# A nanobody against ADP-ribosylation factor-related protein 1

The surface this nanobody covers on ADP-ribosylation factor-related protein 1 centres on a helix, with a neighbouring strand and loops around it. All structures and outcomes here are computed predictions, untested by experiment.

Target sequence: MYTLLSGLYKYVFQKDEYCILILGLDNAGKTTFLEQTKTKFSKNYKGMNLSKITTTVGLNIGTIDVGKARLMFWDLGGQEELQSLWDKYYAESHGVIYVIDSTDEERLAESKEAFEKMISSEVLEGVPLLVLANKQDVANCMSVPDIKTAFSDCAPKIGKRDCLVQPCTALTGQGVNEGIEWMVKCVIRNIHRPPRLKDIT

Starting binder: QVQLVESGGGLVQAGGSLRLSCAASGSIFSLYSIGWYRQAPGKQRDFLAVIFVRGRTEYADSVKGRFTISRDNAKNTAYLQMNSLKVEDTAVYYCAAFGPDGLFKPYWGQGTQVTVSS

A model of the two together, with the target as the first chain:
């Protein structure tokens, strides 16, 4: 009786788990985006002071629930010497969020180079890709069309995977819900990357 | 949603000039970044020039100083002025429009042939 009831409870209340990588250059706003995501989707989460967020040196993990999906975010360090570790996590991922600082035209070529190296990985083929054009609240920032144009020669490597460019302001939370809801839809429907199995039976 | 039609291609002697036009319809042109590309037979499509929504321009090194991109939002048209043409500029020339939507793929025109004879 208890074993059967426990099995029924797990079946009704279990979540499908998806691993989402958050990539991009240092200071692009990856950790700020993750904090806003947790604040918006987790009822009891108290966010940190966003002005005290510093460069991510290692791995920052966050989890949210959206419907029956559980998203586990892996926020990876974006400094050049840390980028070589990104590929260690590709095989376990169900989706990728790549964050671009829309105000930083000087590092755009650097960001594009890191992006191109990431999407050229065969391990990530077919994995849904959300590109966040962050810091859109800043006057004279690069627009979504401008970012799409600058990255246009990466299109063959993007291929047929689900891909969306979402304007956002991670500091205020604008665009965060739209990006997350799109990603949830994409990972659920991606039959080539099923969620982590919940039971051992 | 945006439809693009290139025109102004043709046969020109080396050292000559040609002006290509990219006429847009079906959307608000001023919201798009516009790029020019070319593709020679058996080769990949190459980037030439872009004019961003706010008017800034960038050029491939191979055409800097010879090609000039411009736009006239009132006429929904972008232009590529090509000067000092070389035989290696022979290709089909395409314009591409990058819109404000979240889709990464641009809208392409059908292309216009440019042939540079020696």
């Amino acid at each position: 009786m208890y074993t059967l009831l426990s099995g029924l409870y797990k079946y009704v209340f279990q979540k499908d788990e998806y691993c989402i990588l958050i990539l991009g250059l240092d200071n692009a706003g990856k950790t700020t985006f993750l904090e806003q995501t947790k604040t918006k989707f987790s009822k009891n989460y108290k966010g940190m002071n966003l002005s005290k967020i510093t460069t991510t040196v290692g791995l920052n993990i966050g989890t949210i629930d959206v419907g029956k999906a559980r998203l586990m975010f892996w926020d990876l360090g974006g400094q050049e010497e840390l980028q070589s570790l990104w590929d260690k996590y590709y095989a376990e991922s169900h989706g990728v969020i790549y964050v671009i600082d829309s105000t930083d035209e000087e590092r755009l070529a650097e960001s594009k180079e890191a992006f191109e190296k990431m999407i050229s990985s065969e391990v990530l083929e077919g994995v849904p890709l959300l590109v966040l054009a962050n810091k859109q609240d800043v006057a004279n920032c690069m627009s979504v069309p401008d970012i799409k144009t600058a990255f246009s020669d990466c299109a063959p490597k993007i291929g047929k995977r689900d891909c969306l460019v979402q304007p956002c302001t991670a500091l205020t939370g604008q665009g965060v819900n739209e990006g997350i809801e799109w990603m949830v839809k994409c990972v659920i429907r991606n039959i080539h990357r099923p969620p982590r199995l919940k039971d051992i039976t | 949603q945006v439809q693009l039609v290139e025109s102004g291609g043709g046969l020109v002697q080396a050292g000559g000039s040609l002006r290509l036009s990219c006429a847009a319809s079906g959307s608000i042109f001023s919201l798009y970044s516009i790029g020019w590309y070319r593709q020679a037979p058996g080769k990949q499509r190459d980037f030439l020039a872009v004019i961003f929504v706010r008017g800034r321009t960038e050029y491939a090194d191979s055409v800097k100083g010879r090609f000039t991109i411009s736009r006239d939002n009132a006429k929904n048209t972008a232009y590529l002025q090509m000067n000092s043409l070389k035989v290696e500029d022979t290709a089909v020339y395409y314009c591409a429009a990058f819109g404000p939507d979240g889709l990464f793929k641009p809208y392409w025109g059908q292309g216009t042939q440019v042939t540079v004879s020696s």

Numbering is sequential along each chain, with no antibody scheme. Each variant makes one replacement in the best design so far and is compared with it.

## CDR3 and CDR2

Weaker or stronger: the binder with P to V at position 100, in CDR3? The starting design has no reliable pose, so the proline has no known partner.

Weaker, the prediction says, and P100 stays. This variant cannot be placed reliably either, so no contact explains the result.

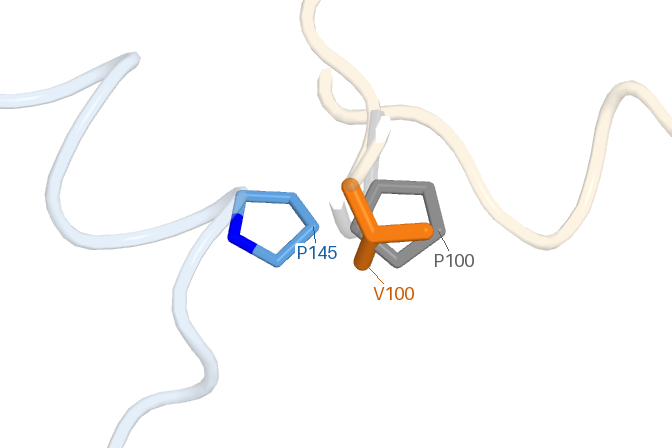
P to V at position 100 near target P145, with the old side chain gray, the new one orange and target residues blue. Here and below, any dashes link polar atoms that lie close in one sampled model; the text counts only contacts that most of the models share.

Should E to K at position 58, in CDR2, go into the affinity-maturation round? The glutamate's partners are likewise unknown.

Yes; it is predicted to boost binding, and K58 is carried forward. The design now takes a definite pose, although the lysine touches nothing consistently. Reversing the charge may suit the nearby target surface.

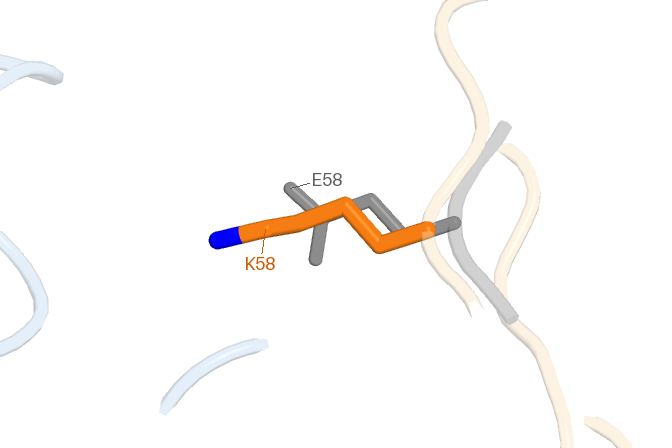
E to K at position 58, with no target residue close enough to draw.

## Around target P145 and K148

Would G to W at position 99, in CDR3, be a gain or a loss for binding? The glycine's backbone hydrogen-bonds to target K148.

A large predicted loss, so G99 stays. The pose becomes uncertain, probably because this part of the loop has no room for an indole ring.

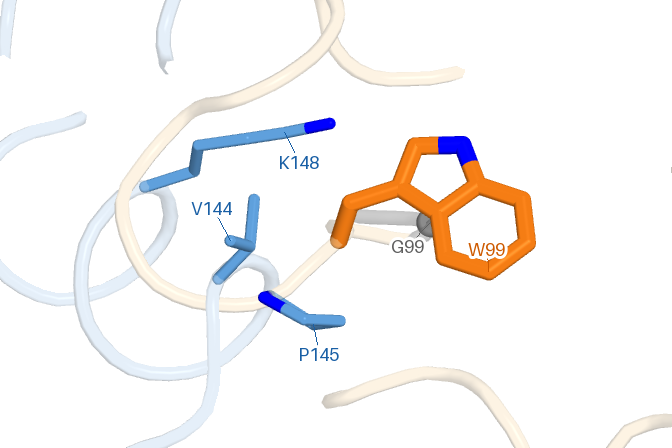
G to W at position 99, laid onto the earlier pose beside target V144, P145 and K148.

Is the binder weaker or stronger with S to H at position 33? This CDR1 serine rests against target P145 and hydrogen-bonds to target D146.

Much weaker in the model, and S33 is kept. No dependable pose remains. A small hydroxyl probably fits against the helix where an imidazole cannot.

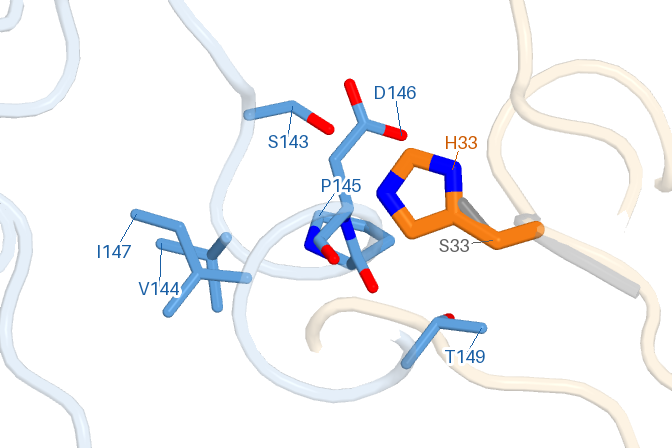
S to H at position 33, laid onto the earlier pose near target P145, D146 and T149.

Does F to W at position 98 belong in the maturation round? This CDR3 phenylalanine lies against target P145, K148, T149 and S152.

Yes; predicted binding improves greatly, and W98 is adopted. Tryptophan touches the same residues, while binder S33 gains a hydrogen bond to target T149 and binder F104 reaches target F115 and V131. The broader ring probably covers the helix face better and helps seat its neighbours.

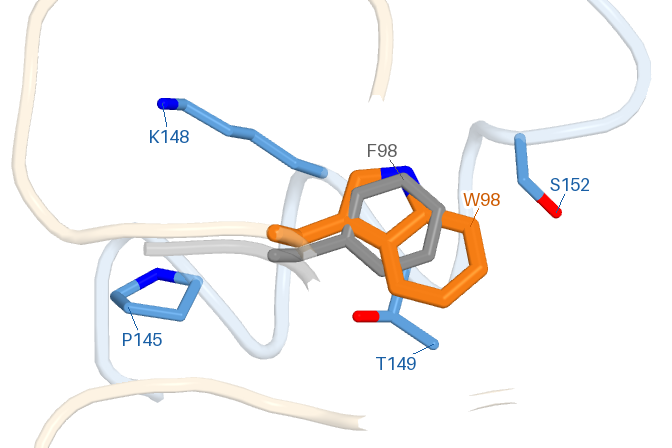
F to W at position 98, with target P145, K148, T149 and S152.

## Along CDR3

With W98 present, would P to V at position 100 be a gain or a loss? The proline now sits against target P145.

A large computed loss, and proline stays. Valine still meets P145 and binder R54 reaches target N140, but binder F104 leaves target V131 and binder K105 leaves target I158. These distant changes suggest that proline helps shape the whole loop.

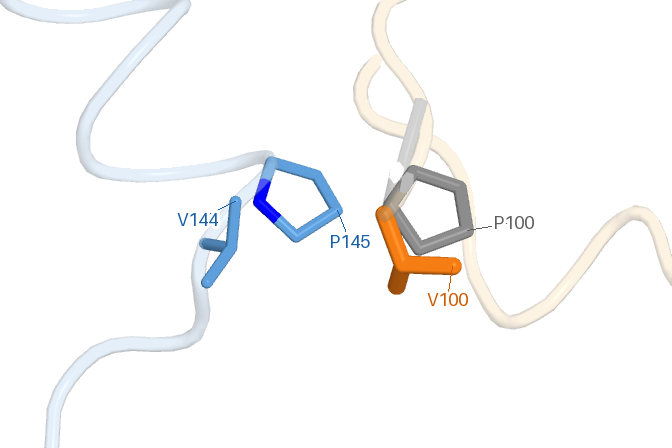
P to V at position 100, beside target V144 and P145.

Weaker or stronger: the binder with D to P at position 101? The aspartate holds target K148 through a salt bridge and a backbone hydrogen bond.

Far weaker by prediction, so D101 remains. The variant finds no settled pose. Proline removes the negative charge and restricts the backbone, and either could be responsible.

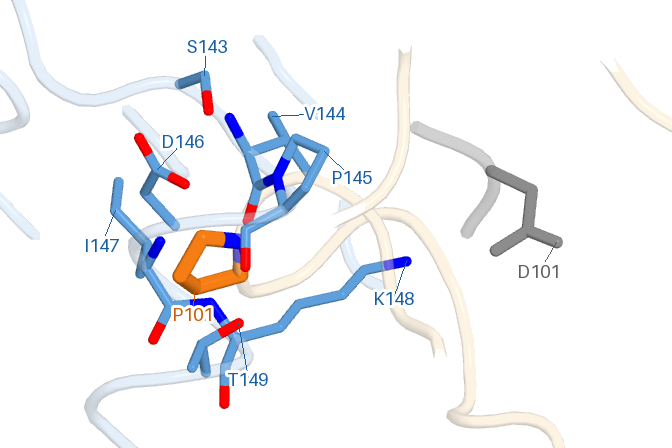
D to P at position 101, laid onto the earlier pose near target P145 and K148.

Should K to T at position 105 go into the maturation round? The binder's lysine lies along target I158 and hydrogen-bonds to the backbone of target G159.

Optional; predicted binding is about the same, and the design keeps K105. Threonine only grazes target A155, and binder F104 loses touch with target V131. The lysine's contacts apparently contribute little.

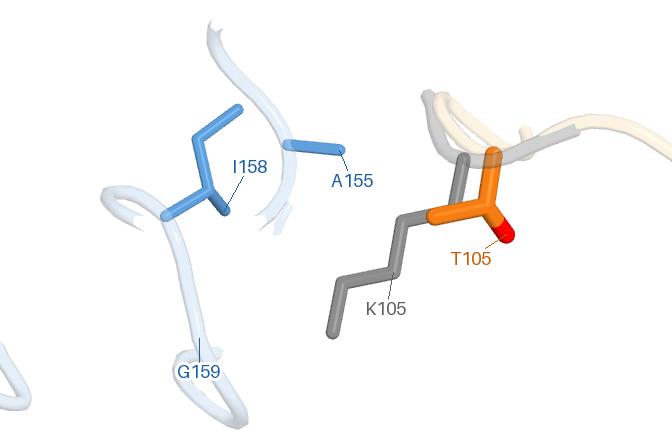
K to T at position 105, with target A155, I158 and G159.

Would P to A at position 100, where proline meets target P145, be a gain or a loss?

A predicted loss, though milder than valine's in this design, and P100 stays. Alanine also touches P145, so that contact alone seems insufficient. Both replacements lack proline's backbone restraint, and valine's branching may add strain.

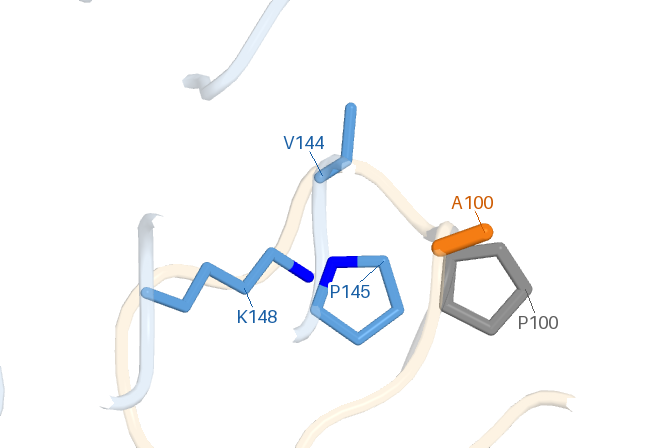
P to A at position 100, near target V144, P145 and K148.

Is the binder weaker or stronger with F to L at position 104? The phenylalanine occupies a largely hydrophobic pocket formed by target F115, V131, F151, C154, A155, I158, C163 and V165.

Stronger, according to the model, and L104 is carried forward. Leucine touches target F115, K148, I158 and V165. Binder S33 exchanges its contacts with target T149 for a hydrogen bond to the backbone of target D146, and binder K105 moves from target I158 to A155. Although it reaches less of the pocket, the smaller, flexible side chain may let the loop settle more comfortably.

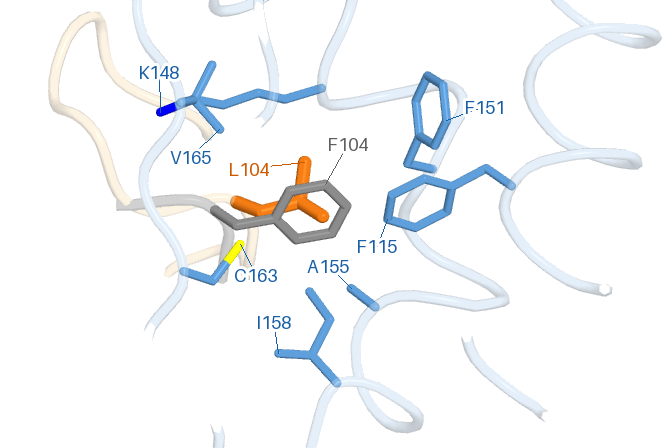
F to L at position 104, among target residues including F115, K148, I158 and V165.

## The CDR2 side and the CDR3 loop

Is K to H at position 58 one for the maturation round? In the best design so far, this lysine forms a salt bridge with target E105.

No; it is predicted to undermine binding badly, so K58 stays. Histidine finds no lasting partner, binder S33 loses its bond to the target D146 backbone, and binder L104 leaves target F115. A long, positive side chain appears to suit E105, which could also explain why lysine improves on glutamate.

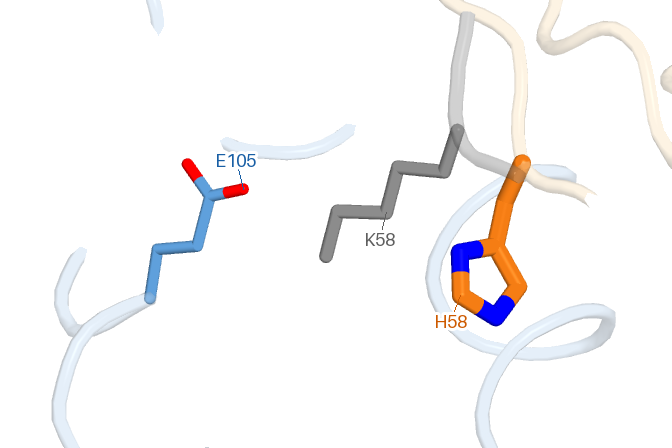
K to H at position 58, beside target E105.

With L104 in place, would P to V at position 100 be a gain or a loss? The proline still rests on target P145.

A large modelled loss, and P100 is retained. Valine keeps that contact and binder L104 picks up target C163, but binder K105 leaves target A155. Loop shape is again the likely cause.

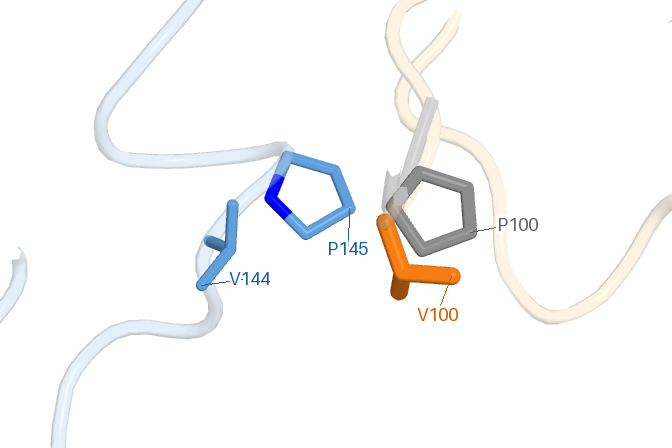
P to V at position 100 in the L104 design, with target V144 and P145.

Weaker or stronger: the binder with F to Y at position 52? This CDR2 ring lies over target D146 and T149.

Much weaker in the prediction, so F52 stays. Tyrosine covers the same residues and binder L104 reaches target C163, but binder S33 loses its bond to the D146 backbone. The added hydroxyl gains no hydrogen bond to the target and may disturb a close fit.

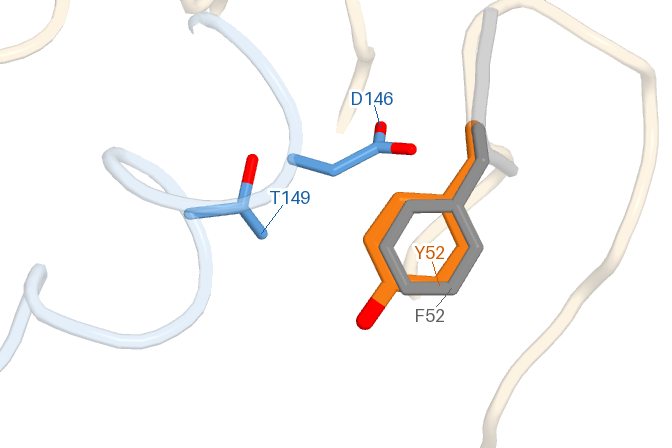
F to Y at position 52, against target D146 and T149.

Should G to T at position 99 enter the maturation round? The glycine still bonds to target K148 through its backbone.

No; computed binding falls sharply, and G99 is kept. The K148 bond survives, but the pose shifts. Binder S33 loses the target D146 backbone, framework Y37 loses its hydrogen bond to target S152, and binder L104 leaves target F115. Together with tryptophan's result, this suggests that the position needs glycine's small size or backbone freedom.

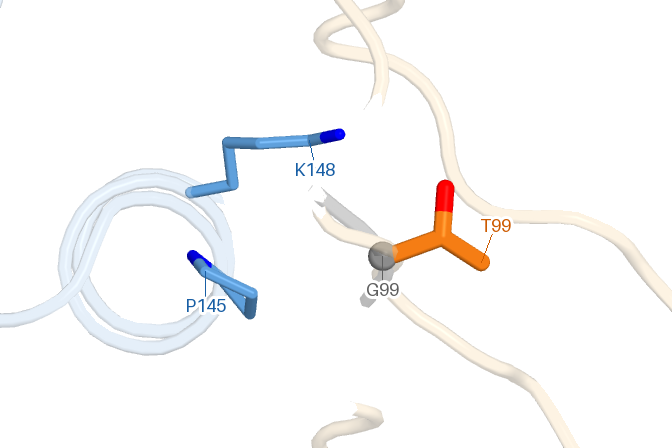
G to T at position 99, near target P145 and K148.

Would L to G at position 103 be a gain or a loss? This CDR3 leucine meets target K148 through a backbone hydrogen bond.

A large predicted loss, so L103 stays. Glycine keeps the bond, and binder L104 and K105 gain target C163 and I158, respectively. However, binder D101 loses its salt bridge to K148, binder S33 loses the target D146 backbone, and binder K105 leaves target A155. Glycine probably makes the loop too loose.

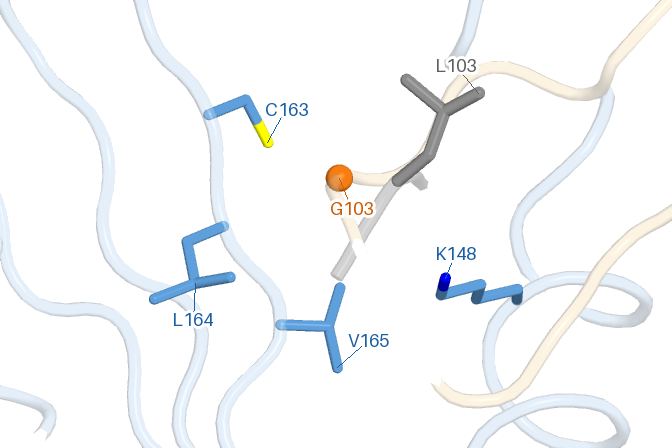
L to G at position 103, with target K148, C163, L164 and V165.

## What the target wants

The best design overall combines E to K at position 58, F to W at position 98 and F to L at position 104. It has a confidently modelled interface and is predicted to bind far better than the start.

Final binder: QVQLVESGGGLVQAGGSLRLSCAASGSIFSLYSIGWYRQAPGKQRDFLAVIFVRGRTKYADSVKGRFTISRDNAKNTAYLQMNSLKVEDTAVYYCAAWGPDGLLKPYWGQGTQVTVSS

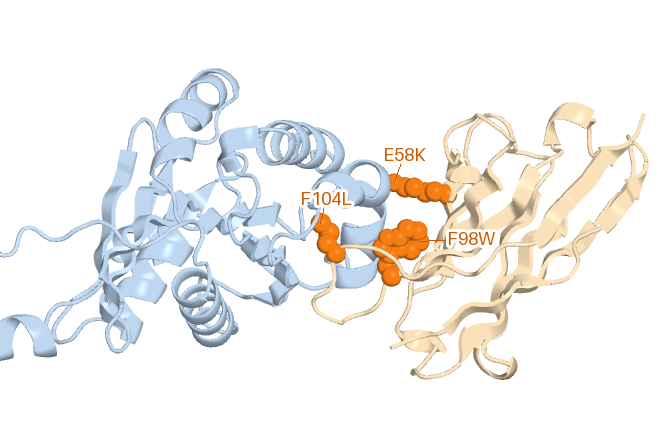
The whole final complex, with the target pale blue, the binder pale orange and the changed side chains as orange spheres.

The predictions favor a CDR3 that surrounds target K148 with backbone hydrogen bonds from G99, D101 and L103, plus a salt bridge from D101. Binder G102 pairs backbone to backbone with target V165. They favor a broad aromatic at binder position 98 on the helix face, and leucine over phenylalanine at 104 in the hydrophobic pocket.

Beyond CDR3, they favor a small hydrogen-bonding serine at 33 and a plain phenyl ring at 52, both by target D146. Positive charge at 58 joins binder R56 in pairing with target E105. Binder position 105 tolerates either lysine or threonine.

They disfavor added bulk at 33 or 99, a hydroxyl on the ring at 52, and histidine or glutamate at 58. They also weigh against replacements likely to reshape CDR3: removing proline at 100, introducing it at 101, or putting glycine at 103.